User: How does a small helical binder grip a site that mixes acidic side chains, which are costly to take out of water, with nonpolar patches and an exposed strand edge? The target is a polymerase beta nucleotidyltransferase domain-containing protein from Eubacteriales.

Target: MVTDLRLNQNIIERVKSESVLLICNAMDKDIRKIILYGSCSRGDFSDDSDIDIALVVACDRMEINKYGDLLAEIATKLAADYLAIVNFVCLPEKEFEERREWYPYYKNIDREGVLLYGRQVL

Starting binder: SSEEERKLKEGIEAFIMVVRITIHILKTKDGERKENYQRLLRTFLRELAERLEFLAEWVEKNLN

Folding the sequences together gives this model.
């Protein structure tokens, strides 16, 4: 087949790299962490799994809305280039840091996630 | 030609993505994921429509 139509580790690796490039370029100083989570981070993905990517952003919940169209555009490009469905979720840095030890959704991202980009300084 | 092959390949890819995305829409309960899927579906439906037009013209051109 001319393009691999099933999600595989090679596609995941390419999407990881391209996502970091596109997101960092688009969000510049606002992006703090890019985290792969979900089945692709656990390694139990299936042929039709989404690639789930969390973006920890130095913006409050209202400011993050300014990136909605840009993220949709990036997801569309990745779908066209790799036949992969990428779901981006923006997490305000403050909320993520305050809740990652107890809020189940953030806790799963924090525990299972693979850090693709980000500062680890405390 | 290689251009014709590319367009046929892109049509097959768009069709497969429409099927996959539609299945995701039917399965998901997550509103944000559903919105993402709907945007992607719109994009691939438009691409598929263009490739179907190409295919119809290609078939017509090669029938006689």
């Amino acid at each position: 087949m001319v393009t691999d139509l099933r999600l595989n580790q090679n596609i995941i690796e390419r999407v990881k790299s391209e996502s970091v490039l596109l997101i960092c370029n688009a969000m510049d100083k606002d992006i703090r962490k890019i985290i792969l989570y979900g089945s692709c981070s656990r390694g139990d993905f299936s042929d039709d799994s989404d690639i789930d990517i969390a973006l920890v952003v130095a913006c409050d919940r209202m400011e993050i809305n300014k990136y909605g169209d840009l993220l949709a555009e990036i997801a569309t490009k990745l779908a066209a280039d790799y036949l992969a469905i990428v779901n981006f979720v923006c997490l305000p840095e403050k909320e993520f840091e305050e809740r990652r030890e107890w809020y189940p959704y953030y806790k799963n991202i924090d525990r299972e996630g693979v850090l693709l980009y980000g500062r680890q300084v405390l | 030609s290689s251009e014709e092959e590319r367009k046929l390949k892109e049509g097959i890819e768009a069709f497969i993505m429409v099927v996959r995305i539609t299945i995701h829409i039917l399965k998901t309960k997550d509103g944000e994921r559903k919105e993402n899927y709907q945007r992607l579906l719109r994009t691939f439906l438009r691409e598929l429509a263009e490739r179907l037009e190409f295919l119809a013209e290609w078939v017509e051109k090669n029938l006689n």

Model: In general, it must cover nonpolar surface while giving buried polar groups new partners. All structures and binding effects here are model predictions, not experimental findings. Each mutant is compared with the parent sequence, the best design so far.

User: What do E32D and R33Q do? In binder helix 2, E32 grazes target V89, while R33 forms salt bridges with target D50 and D52 and rests against N87.

Model: The mutant is expected to be a much weaker binder, with no reliable placement on the target. Losing the positive charge beside two aspartates may contribute, though the changes cannot be separated.

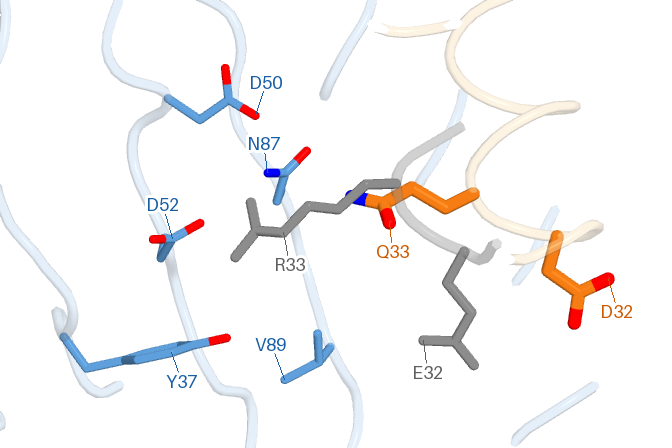
R33Q and E32D near target D50, D52, N87 and V89, with old side chains gray, new ones orange and target residues blue. Throughout, dashed lines are the polar contacts of just the one model drawn; some don't hold up in repeat predictions, and the text doesn't count them.

User: What about R20L with F44L? R20, in helix 1, hydrogen-bonds to the backbone of target L83, and F44, in helix 2, lies against target A79.

Model: Together they are predicted to be damaging, and the binding arrangement becomes uncertain. Leucine cannot replace arginine's hydrogen bond, which is one possible cause.

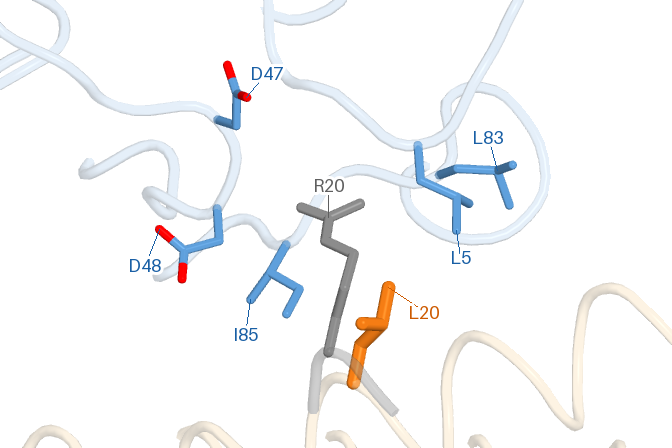
R20L near target D48, L83 and I85.

User: And N36Y with F44I? Binder N36 hydrogen-bonds to target N87 and the V86 backbone, while F44 has its A79 contact.

Model: The pair is predicted to be tolerated, with no clear gain, so the parent sequence stays. Y36 bonds to the backbone of target V86 and F88, and I44 meets target T76. Binder R33 loses both salt bridges, so the new strand contacts may be compensating.

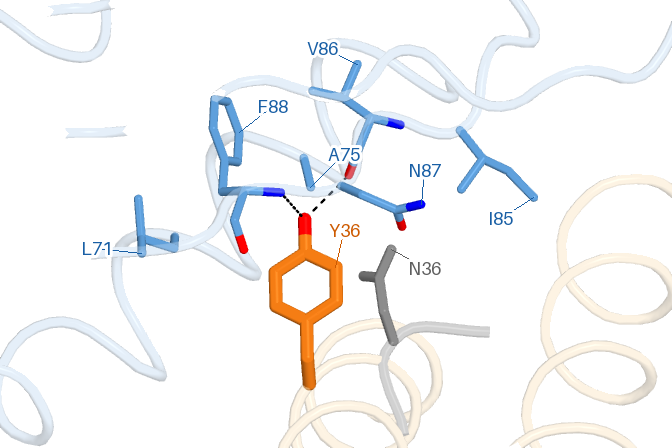
N36Y beside target V86, N87 and F88.

User: How do K9A and K27P fare? In helix 1, K9 touches target V2 and hydrogen-bonds to T3, while K27 brushes target D48.

Model: They are predicted to destabilize the complex. A9 meets target M1, and P27 makes no lasting contact. Proline lacks a backbone NH and may distort the helix.

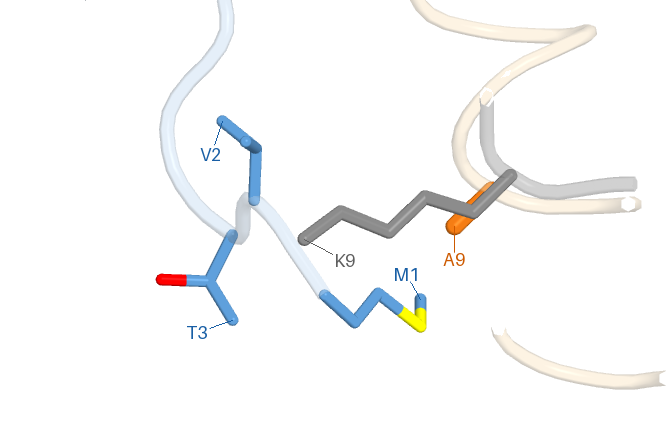
K9A beside target M1, V2 and T3.

User: What if helix 1 takes E13A and I21A? E13 hydrogen-bonds to target T3 and leans on L83, while I21 just reaches target I85.

Model: A far weaker binder is expected, and its position is unclear. Two alanines may leave too little bulk against the target's nonpolar patch or within the binder itself.

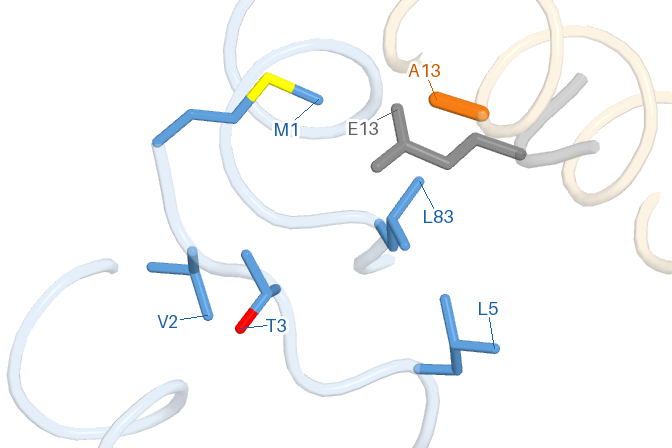
E13A near target T3, L5 and L83.

User: Consider H24N with R39L. H24, in helix 1, bonds to the backbone of target D48 and touches D48 and I85. R39, in helix 2, skims target A72.

Model: This combination is predicted to be damaging. N24 bonds to target D50 but gives up histidine's contacts, and L39 still only skims A72. Asparagine may be too short to span the acidic loop and I85.

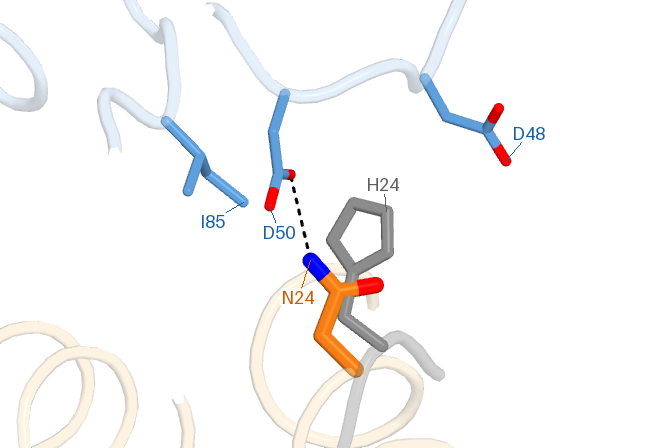
H24N near target D48, D50 and I85.

User: What happens with K9F and E13L? Both old residues hydrogen-bond to target T3, with K9 also touching V2 and E13 touching L83.

Model: Predicted binding is essentially unchanged, and neither change is kept. F9 has no stable contact, while L13 nestles against target L5 and L83. The T3 bonds therefore look dispensable, at least when position 13 supplies nonpolar bulk.

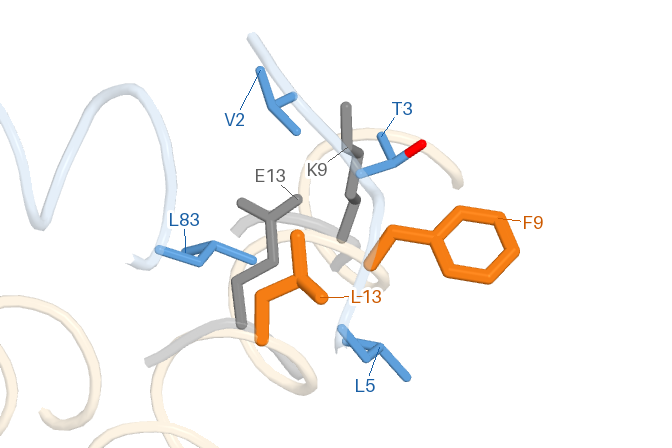
E13L and K9F near target V2, T3, L5 and L83.

User: How about H24R with Q38E? H24 sits against target D48 and I85, and Q38, in helix 2, has no regular target partner.

Model: This mutant is expected to be a stronger binder and becomes the parent sequence. R24 keeps the D48 backbone bond and I85 contact, adding salt bridges with target D48 and D50. Binder R20 also pairs with D48. E38 stays off the interface, so arginine's reach and charge are the likelier explanation.

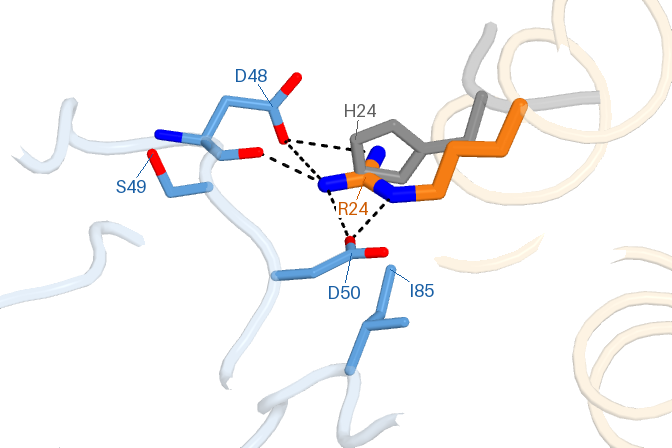
H24R beside target D48, D50 and I85.

User: Suppose R24H accompanies E57R. R24 bridges target D48 and D50, while E57, in helix 3, lies away from the target.

Model: The pair is predicted to destabilize the complex. H24 hydrogen-bonds to both aspartate residues without forming salt bridges, and R57 finds no partner. This supports a need for charge at position 24, although E57R could contribute.

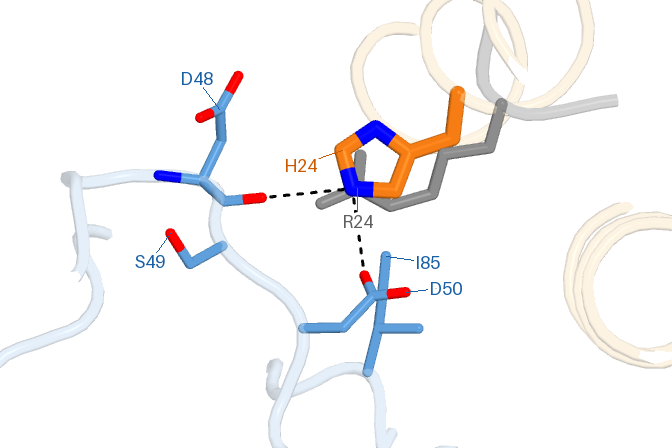
R24H beside target D48, D50 and I85.

User: What do A49P and R51E do? Neither old residue, both in helix 3, has a steady contact with the target.

Model: They are predicted to be highly advantageous, and both enter the parent sequence. Neither new residue engages the target, but binder I21 now settles on target I85, R39 reaches G68, and N36 switches its backbone bond from V86 to F88. These shifts do not clearly explain the gain. Proline and glutamate often suit the start of a helix, so they may steady the fold.

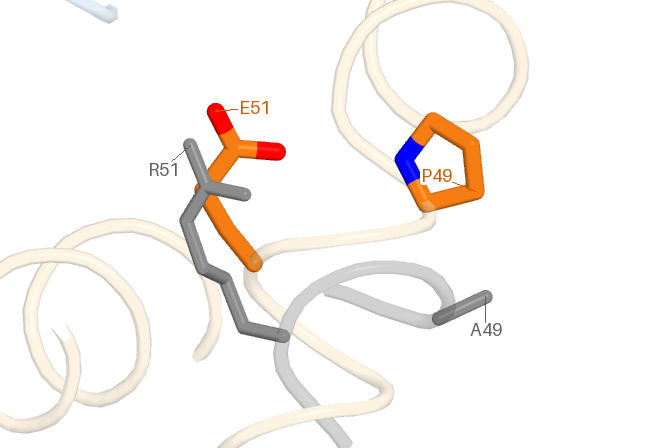
A49P and R51E, with the old binder laid onto the new pose and no target residue close enough to draw.

User: And Y37K with T43I, in helix 2? Y37 lies against target D50 and hydrogen-bonds to it. T43 contacts target A72, E73 and T76.

Model: The prediction is a much weaker binder. I43 keeps those contacts and adds target D69, but K37 bonds to target N87 instead of D50, and binder R33 loses its D50 salt bridge. Tyrosine may organize this polar cluster in a way flexible lysine cannot.

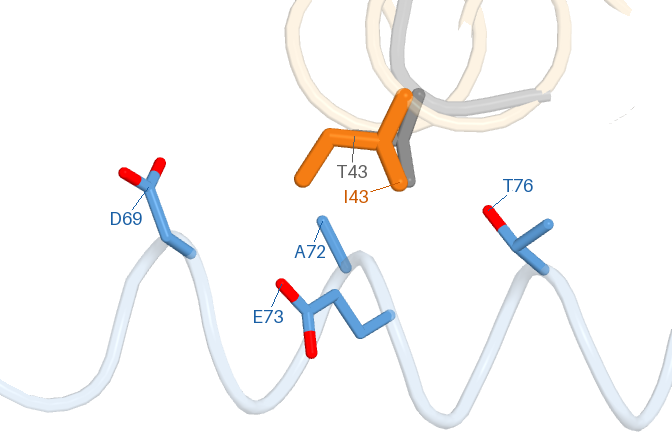
T43I against target D69, A72, E73 and T76.

User: What about R20N with F44K? R20 pairs with target D48, bonds to the L83 backbone and rests on I85. F44 covers target T76 and A79.

Model: These are predicted to destabilize the complex severely. N20 only grazes target I85, K44 hardly reaches T76 and A80, and binder R24 loses its D48 salt bridge. Asparagine probably lacks the reach, while lysine's charge may suit the largely nonpolar patch poorly.

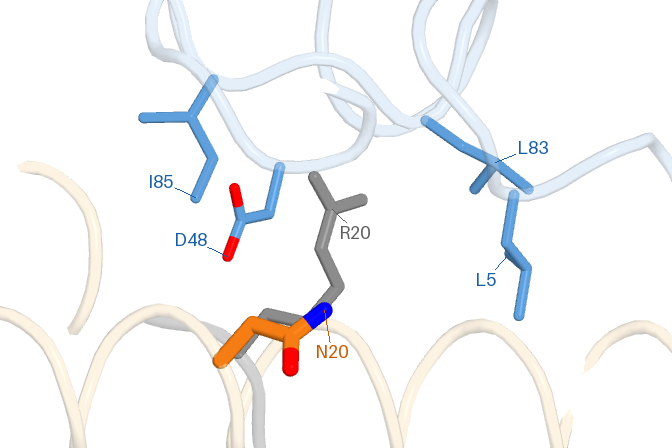
R20N near target D48, L83 and I85.

User: How does R24H fare alongside E47R? R24 bridges target D48 and D50. E47, in helix 2, touches target T76 and sits near the similarly charged E73.

Model: The mutant is expected to be a far weaker binder. R47 gains a salt bridge with target E73, but H24 keeps only a D50 hydrogen bond and the I85 contact, and binder R20 loses D48. The losses at the acidic loop may outweigh the new pairing, or R47 may itself be costly.

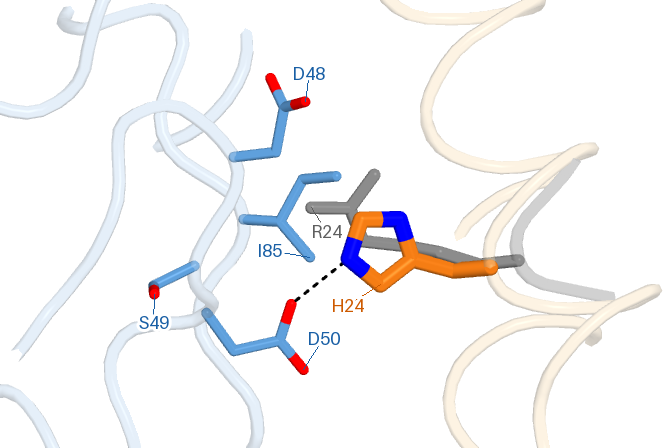
R24H near target D48, D50 and I85.

User: What of R24I with L48G? R24 holds the same aspartates, and L48, in a binder loop, lightly touches target T76 and A80.

Model: They are predicted to be very damaging, leaving no dependable pose. Isoleucine offers the aspartates neither charge nor hydrogen bonds, and glycine may loosen the loop.

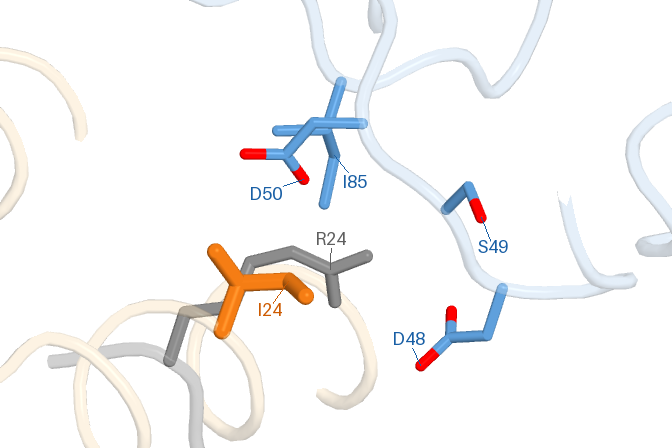
R24I near target D48, D50 and I85, with the mutant laid onto the earlier design's pose.

User: And T43Y with R46Y, in helix 2? T43 sits against target A72, E73 and T76, while R46 forms a salt bridge with E73.

Model: A large destabilization of the complex is predicted. Y43 contacts target T76 and A80 instead, and Y46 has no steady partner. The bulky ring at 43 may shift the binder, and the lost salt bridge could add to the cost.

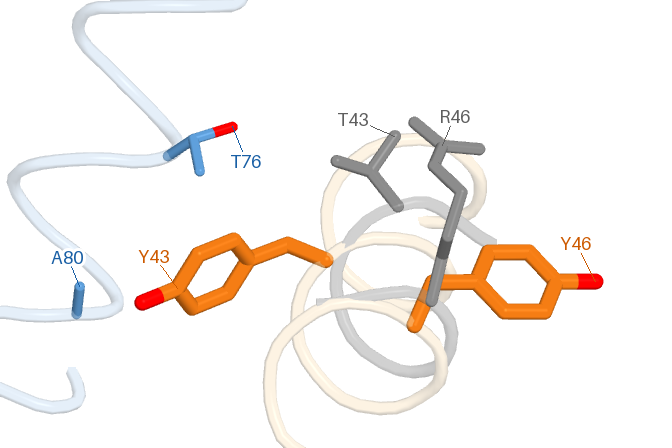
T43Y and R46Y with target T76 and A80, the old binder laid onto the new pose.

User: What do L40K and E47R do? L40, in helix 2, rests on target A75 and T76, and E47 lies by T76 and E73.

Model: This mutant is expected to be a much weaker binder. R47 pairs with target E73, while K40 bonds to target N87 and the V86 backbone, and binder N36 loses both its strand bonds. A partly buried lysine may displace N36, though E47R could share the blame.

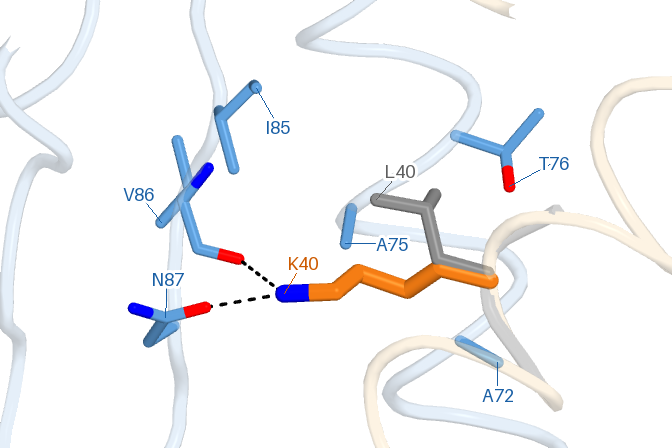
L40K among target A75, T76, V86 and N87.

User: Which design is best overall, and what does this target want?

Model: The best carries H24R, Q38E, A49P and R51E, and is expected to be a much stronger binder than the starting design, with a confidently modelled interface.

Final binder: SSEEERKLKEGIEAFIMVVRITIRILKTKDGERKENYERLLRTFLRELPEELEFLAEWVEKNLN

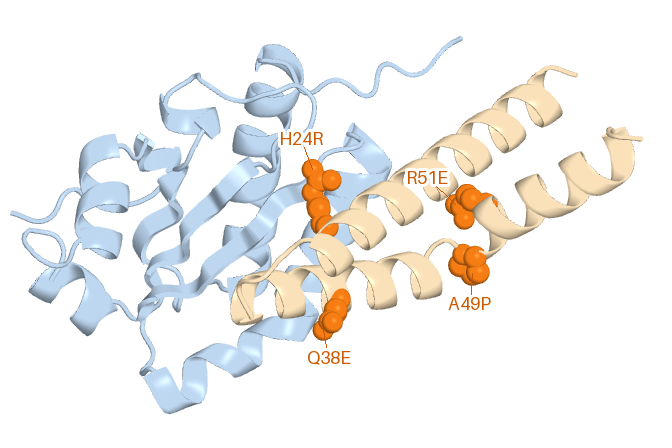
The final complex, with the target pale blue, the binder pale orange and side chains that differ from the start as orange spheres.

The predictions favor long, positive side chains at binder positions 20 and 24, reaching target D48 and D50 while resting on I85. R33 and Y37 support this acidic region, and position 36 supplies hydrogen bonds to the target's strand edge. They also favor nonpolar residues at 17, 21, 40 and 44 over target A75, T76, A79, L83 and I85, a compact residue at 43, and R46 opposite target E73. P49 and E51 together appear to help indirectly.

The changes to avoid are short or uncharged replacements at 20 and 24, lysine at 37, 40 or 44, paired alanines at 13 and 21, and proline at 27. An added salt bridge from position 47 does not rescue either mutant carrying it. Because every change comes paired with another, each single-position preference remains an inference.